# Side-chain changes in an antibody Fv modelled against a PRC-barrel domain protein

## The starting design

The starting design was an antibody Fv set against a patch of strands, loops and one helix on a PRC-barrel domain protein from Bacillaceae. All effects on binding described here, like the structures, were predicted by computation and not measured.

Target sequence: MRTFSLLKGLPVYELKSGEKIGDIYDLNISSSGIVKGILIKNGDFFRKSYMIRIENITDFGLDGVMVQDKKVLEPINSPDYTLEHKQSLTGKMIMSNKGDKLGLLEDVYFLEEMGTIVGYELTDGFFSDITEGKRVVKTADPPAIGKDAIIVNVKTT

Starting design: VH: QVQLVQSGAEVKKPGSSVKVSCKASGGTSIVYSIHWVRQAPGQGLEWMGGIFLIFELPDYNQRFKGRVTITADESTSTAYMELSSLRSEDTAVYYCARSESVSFRGVEFKYWGQGTLVTVSS VL: DIVMTQTPLSLSVTPGQPASISCRSSQSLRLFSGLILLHWYLQKPGQSPQLLIYFDKKRASGVPDRFSGSGSGTDFTLKISRVEAEDVGVYYCMQSKQKTPTFGQGTKLEIK

Backbone model:
Amino acid sequence: MRTFSLLKGLPVYELKSGEKIGDIYDLNISSSGIVKGILIKNGDFFRKSYMIRIENITDFGLDGVMVQDKKVLEPINSPDYTLEHKQSLTGKMIMSNKGDKLGLLEDVYFLEEMGTIVGYELTDGFFSDITEGKRVVKTADPPAIGKDAIIVNVKTT
Amino acid sequence: QVQLVQSGAEVKKPGSSVKVSCKASGGTSIVYSIHWVRQAPGQGLEWMGGIFLIFELPDYNQRFKGRVTITADESTSTAYMELSSLRSEDTAVYYCARSESVSFRGVEFKYWGQGTLVTVSS
Amino acid sequence: DIVMTQTPLSLSVTPGQPASISCRSSQSLRLFSGLILLHWYLQKPGQSPQLLIYFDKKRASGVPDRFSGSGSGTDFTLKISRVEAEDVGVYYCMQSKQKTPTFGQGTKLEIK
């Protein structure tokens, strides 16, 4: 399990050569709320961006992400959503299917194997997550991602 | 003041199963993991696996592959470790421990249960 | 798995004297950020383990300042500046750089 904040800025290496092929700057998130891949910037003068699909990542290390071969780099043709860039999700209101405002999206918790999002980290615009822990909404169903809000199914307590 | 309270000691026959519980209470963090660490008599510590309680997402030491099942009940803040096909070598004290890391890598076990003695004898 | 090797396995110390326990990892535990994923636990007789030192040199809450950790990427030392009777027990190092945490064999500290 990973969060985007733990991945942001990490290098990506090709295991075949030991070559650094770029740095992670965002996630590609499908309309069904699945992390399809990581978005990286290549480190040359013209800094081209690429996507690496989740299934093509060999290991999610603490110091870097590993791929077997740089052939797994794909052009970014029109990402569904990102956390911080085009079609950004960070800062959107998370609402329950019963109309309750739950908070603003800060981060996602996802499974490394298939990119399944299992939780949304929330903020209310204050530093409440600095003190003792983080507010998290668990998800079992695909969200409804809209222009102004993300609708999630939550269990009532 | 986080507390971890484990179920009581058990005596089991070879080939049977044991299920140990660990109830977490206190603290304000809702994202934390409960881990199982065993200690055979006069021996060191061995990590068996862990679980993120809120997500019910377990991970296992491959050494125990197929014999250990770690589950959780979020509504009671309780984690469970079940060890099957018991052998005499499984006689040990089983500890639960809590980490507040958001990943299974980088864990430090800040809080520990009192331990549960499991004796496997014929 | 990363193998953790402790030396000595047993140590007898006169009260008031210093003690030093070594731990060696089969791989570097240092991240590029400088963070070191090595932790020390004390298990007093008849008790559960308790966190003593985490991230190589940070003392856990309530741990006296006579305990200190230091190390490189693969070689780590726990020092007790003046051993007290309450320090008796078994000391374990642990790495958490990989998904499977691994412990050293333990070092038993006794009072002479």

Residues are numbered sequentially along each chain. In CDR-H2, heavy-chain Phe55 lay against target Met1, Tyr109, Val118, Gly119, Val136 and Lys138. That lysine also formed a backbone hydrogen bond with heavy-chain Ile54 and a salt bridge with heavy-chain Glu74. CDR-H1 met the target around Val136, CDR-H3 reached target Leu6, Asp59, Leu62 and Tyr109, and CDR-L1 rested on target Leu62 and Asp63.

## Heavy-chain F55R

The heavy-chain F55R variant ranked far lower than the starting design. It could not be placed reliably on the target, so its contacts were unknown. The phenylalanine had occupied a largely hydrophobic site bordered by target Lys138, where a positively charged arginine was probably a poor match.

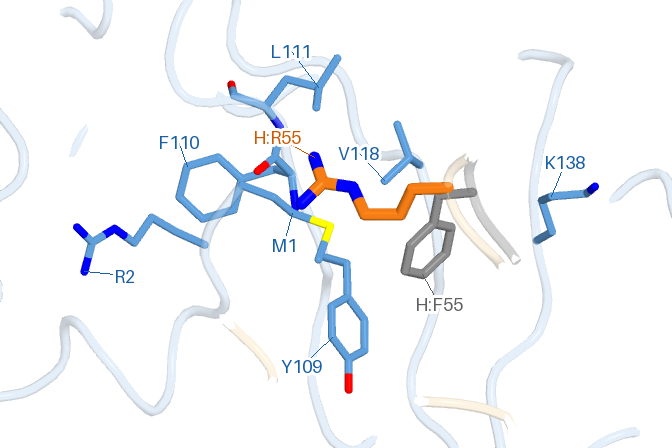
Heavy-chain F55R, laid onto the earlier pose, with the old side chain in gray, the new one in orange and target residues including Met1, Tyr109, Val118 and Lys138 in blue. Only one of the repeated predictions is pictured each time, with dashes for its possible hydrogen bonds; the description keeps to bonds found in a majority of the models.

## Heavy-chain E56Y

Heavy-chain E56Y, in CDR-H2, was predicted to impair binding relative to the start. Neither glutamate nor tyrosine touched the target consistently, but the backbone hydrogen bond between heavy-chain Ile54 and target Lys138 disappeared. The change may therefore have acted indirectly, through the shape of the loop.

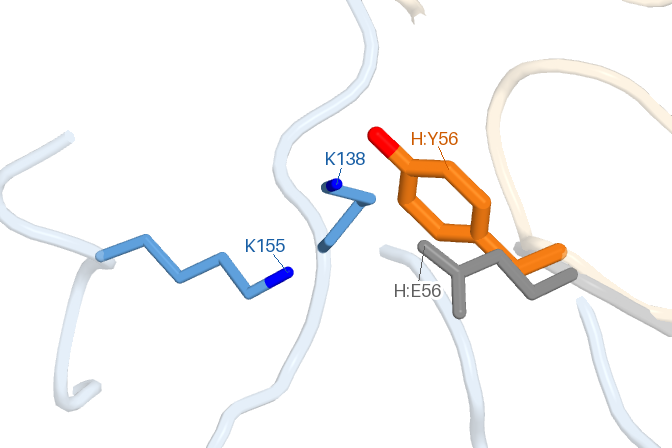
Heavy-chain E56Y with target Lys138 and Lys155.

## Heavy-chain G106V/light-chain L31Y

Combining heavy-chain G106V with light-chain L31Y gave a variant that ranked far below the start. Heavy-chain Gly106 had only grazed target Leu62, while light-chain Leu31 had rested on Leu62 and Asp63. No dependable model of the new complex emerged. Either larger side chain could have crowded this target loop, and their effects could not be separated.

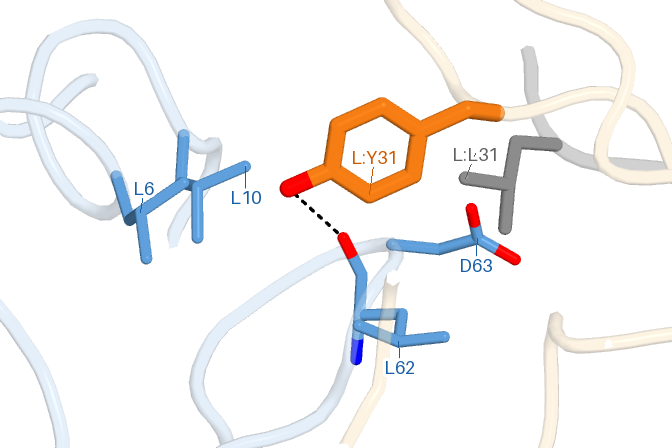
Light-chain L31Y with target Leu6, Leu10, Leu62 and Asp63.

## Heavy-chain R105Q

Heavy-chain R105Q, in CDR-H3, was predicted to improve binding and became the best design so far. The arginine had formed a salt bridge with target Asp59, but sat close to the like charge of target Arg2. Glutamine gave up the bridge, hydrogen-bonded to Arg2 and stayed against Leu62. Heavy-chain Ser103 also gained a hydrogen bond to target Arg2, and light-chain Ser33 a backbone hydrogen bond to target Asp63. Replacing repulsion with hydrogen bonds apparently outweighed the lost salt bridge.

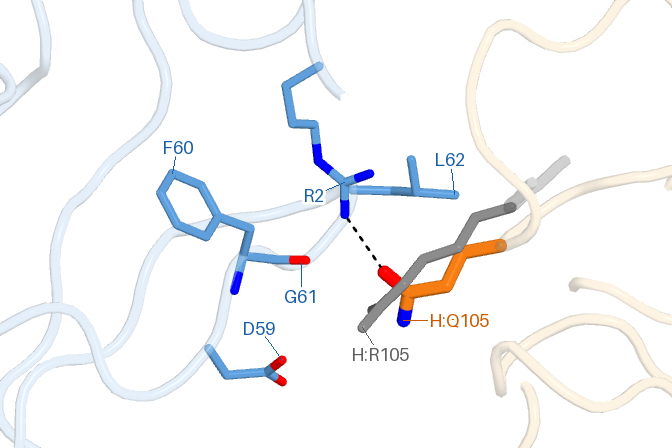
Heavy-chain R105Q with target Arg2 and Asp59 through Leu62.

## Light-chain F32S

Light-chain F32S ranked about level with the R105Q design and was not kept. Serine preserved this CDR-L1 position's backbone hydrogen bond to target Asp63 and replaced the ring's packing with another hydrogen bond. Losses elsewhere may have offset that bond: light-chain Ser33 released target Asp63, and heavy-chain Ile30 and Leu57 lost contact with target Arg135 and Val118, respectively.

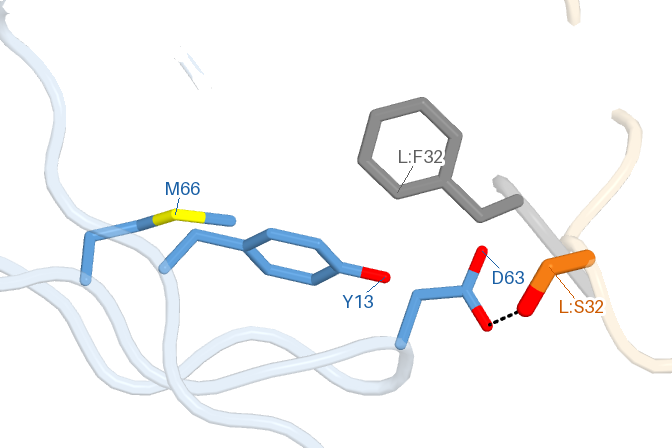
Light-chain F32S with target Tyr13, Asp63 and Met66.

## Heavy-chain S103Y/light-chain K99I

Together, heavy-chain S103Y and light-chain K99I were predicted to impair binding relative to the R105Q design. Tyrosine lay against target Arg2, Leu6 and Leu62 but lacked the serine's hydrogen bond to Arg2. In CDR-L3, the lysine had brushed target Glu112, and isoleucine found no lasting partner. Heavy-chain Leu57 also lost target Val118, and light-chain Ser33 its bond to target Asp63. The missing Arg2 bond was a plausible cause, although neither change was tested alone.

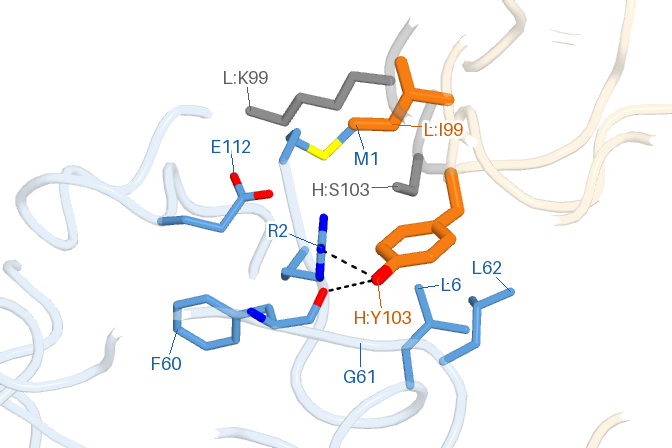
Heavy-chain S103Y/light-chain K99I with target residues including Arg2, Leu6, Leu62 and Glu112.

## Heavy-chain S103T/E108I

The heavy-chain S103T/E108I variant ranked higher than the R105Q design, and both CDR-H3 changes were carried forward. Threonine, which retains a hydroxyl and adds a methyl group, kept the hydrogen bond to target Arg2 and gained contact with Leu6. Heavy-chain position 108 had no persistent contact before or after. Meanwhile, heavy-chain Ile30 lost target Arg135 and Val136, and heavy-chain Leu57 lost target Val118. Threonine offered the more visible explanation, but the gain could be assigned only to the pair.

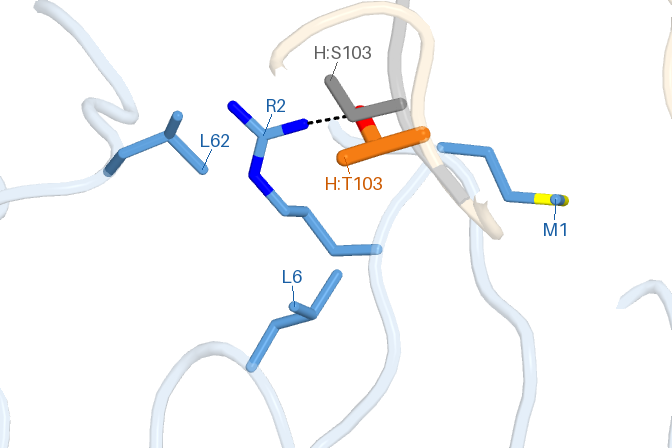
Heavy-chain S103T with target Met1, Arg2, Leu6 and Leu62.

## Heavy-chain V102W

Heavy-chain V102W was predicted to impair binding severely compared with the best design so far. The CDR-H3 valine had fitted among target Leu6, Tyr109 and Lys134, whereas the tryptophan variant had no reliable placement. The indole ring was probably too large for that space.

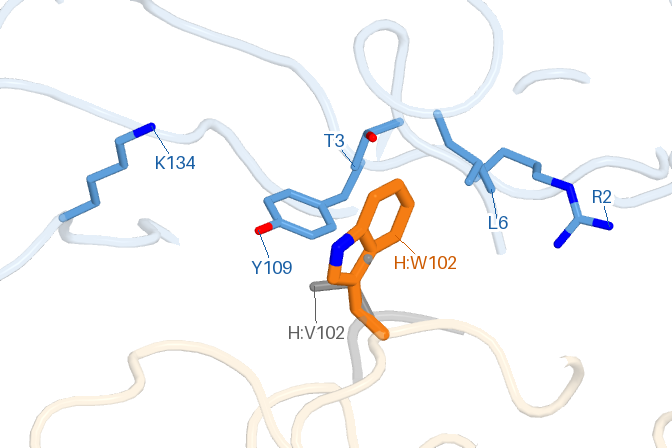
Heavy-chain V102W with target Arg2, Thr3, Leu6, Tyr109 and Lys134.

## Heavy-chain Q105E

Heavy-chain Q105E left the ranking essentially unchanged, and glutamine was retained. Glutamate turned the hydrogen bond with target Arg2 into a salt bridge and still touched Leu62. Heavy-chain Thr103, however, now merely leaned on target Arg2, losing its hydrogen bond and its Leu6 contact. Heavy-chain Ile30 gained contact with target Val136, and light-chain Phe32 with target Tyr13. These gains and losses seemed to cancel, leaving no advantage for the negative charge.

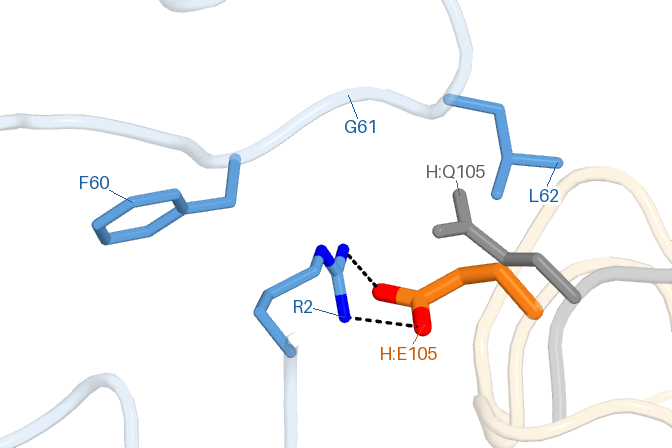
Heavy-chain Q105E with target Arg2, Phe60, Gly61 and Leu62.

## Heavy-chain I54F

With heavy-chain I54F, the Fv ranked higher and became the best design so far. Phenylalanine preserved the isoleucine's packing and backbone hydrogen bond with target Lys138 and also reached Val136. Heavy-chain Gln105 gained a hydrogen bond to the backbone of target Phe60, while heavy-chain Phe55 lost target Gly119. Broader nonpolar coverage of the target strand by the ring probably contributed to the predicted improvement.

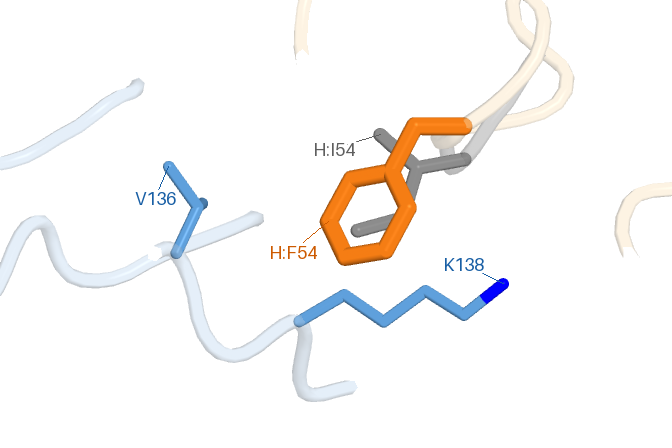
Heavy-chain I54F with target Val136 and Lys138.

## Heavy-chain K110D/light-chain S33T

Little effect on binding was predicted for heavy-chain K110D with light-chain S33T, and neither was kept. Neither the CDR-H3 position nor the CDR-L1 position engaged the target steadily in the best design so far or in the variant, which may explain why even a charge reversal was tolerated.

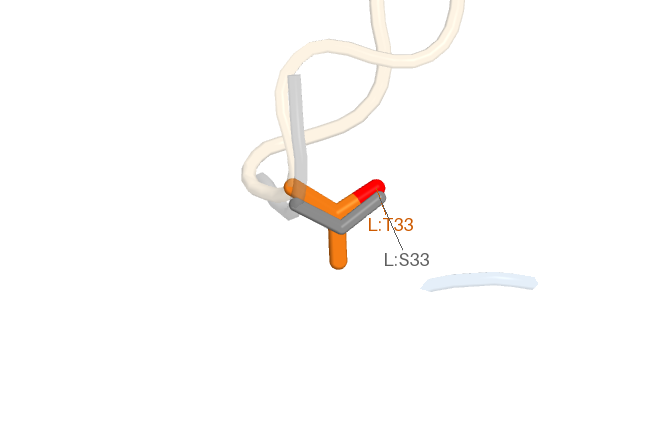
Light-chain S33T, with no target residue near enough to be drawn.

## Heavy-chain V31W

Heavy-chain V31W, in CDR-H1, ranked far lower than the best design so far. Valine had sat against target Tyr109. Tryptophan instead lay along target Lys134, Arg135 and Val136 and hydrogen-bonded to the Lys134 backbone. Losing Tyr109 may have mattered, but the contacts did not account for so large a drop.

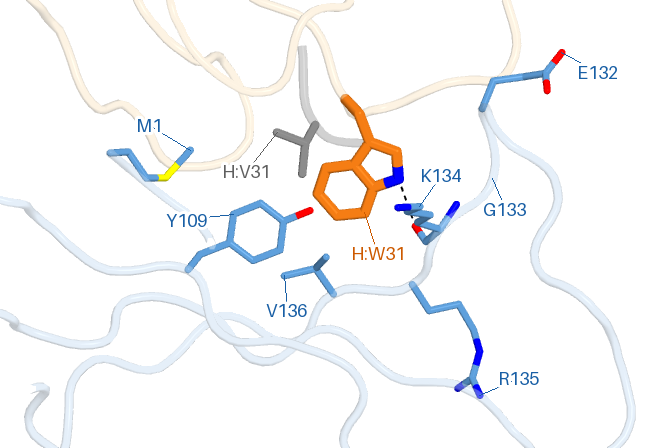
Heavy-chain V31W with target Met1, Tyr109 and Glu132 through Val136.

## Heavy-chain F54P/Q105M

The double change heavy-chain F54P/Q105M was predicted to impair binding greatly and was not carried forward. Proline kept the backbone hydrogen bond to target Lys138 but lost the ring's packing against Val136 and Lys138. Methionine only skimmed target Arg2 and Phe60 through Leu62, without the glutamine's hydrogen bonds, and heavy-chain Thr103 also lost its bond to Arg2. New contacts from heavy-chain Ile30 to target Lys134 and Val136, and from heavy-chain Phe55 to target Gly119, evidently did not compensate. Either change, or both, could have been responsible.

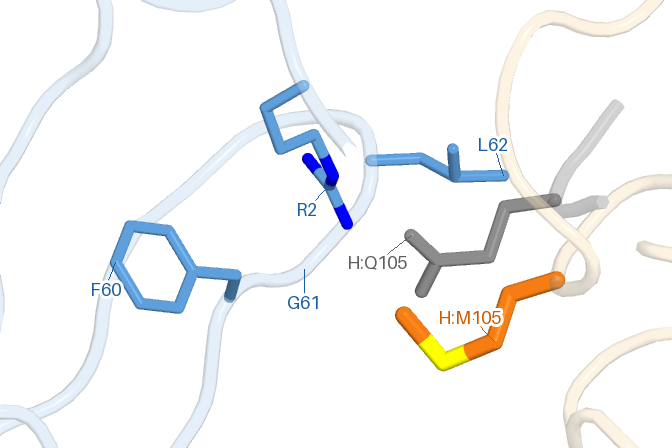
Heavy-chain Q105M with target Arg2, Phe60, Gly61 and Leu62.

## Light-chain F32L

Light-chain F32L ranked alongside the best design so far and was not adopted. Leucine maintained the contact with target Asp63, added a backbone hydrogen bond to it and reached Tyr13. As with serine, the different contacts brought no clear benefit, suggesting a tolerant position.

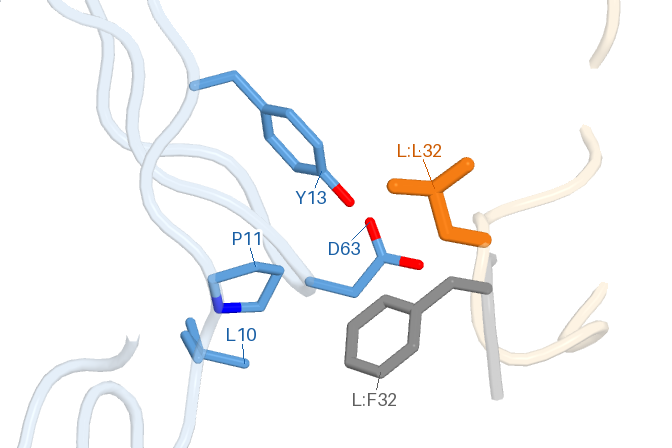
Light-chain F32L with target Leu10, Pro11, Tyr13 and Asp63.

## The final design: heavy-chain I54F/S103T/R105Q/E108I

The best design overall carried heavy-chain I54F/S103T/R105Q/E108I and an unchanged light chain. It ranked far higher than the start, and its interface was predicted with moderate confidence.

Final design: VH: QVQLVQSGAEVKKPGSSVKVSCKASGGTSIVYSIHWVRQAPGQGLEWMGGIFLFFELPDYNQRFKGRVTITADESTSTAYMELSSLRSEDTAVYYCARSESVTFQGVIFKYWGQGTLVTVSS VL: DIVMTQTPLSLSVTPGQPASISCRSSQSLRLFSGLILLHWYLQKPGQSPQLLIYFDKKRASGVPDRFSGSGSGTDFTLKISRVEAEDVGVYYCMQSKQKTPTFGQGTKLEIK

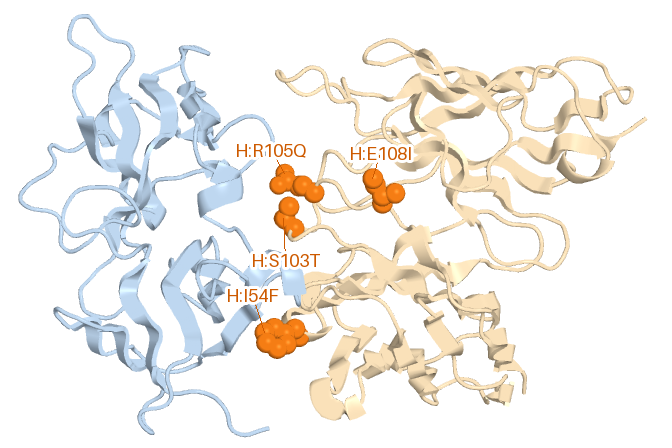
The final complex, with the target in pale blue, the binder in pale orange and the side chains that differ from the start as orange spheres.

## What the predictions favored

Over the target strands bearing Tyr109, Val118, Val136 and Lys138, the predictions favored aromatic rings at heavy-chain positions 54 and 55. Heavy-chain Phe52, Leu57 and Glu74 supplied further contacts but were never varied. Beside target Tyr109, compact valines at heavy-chain positions 31 and 102 fared far better than tryptophan.

Around target Arg2, the preference was for hydrogen-bonding partners: glutamine at heavy-chain position 105, with glutamate about as good, and probably a small hydroxyl side chain at 103, although threonine was tested only with E108I. Light-chain Leu31 covered target Leu62 and Asp63, while light-chain position 32 accepted phenylalanine, serine or leucine.

The predictions argued against arginine at heavy-chain positions 55 and 105, tyrosine at heavy-chain position 56, and bulky replacements for the two valines. Less directly, the paired changes cautioned against added bulk near target Leu62 and against giving up hydrogen bonds to target Arg2 for nonpolar contact.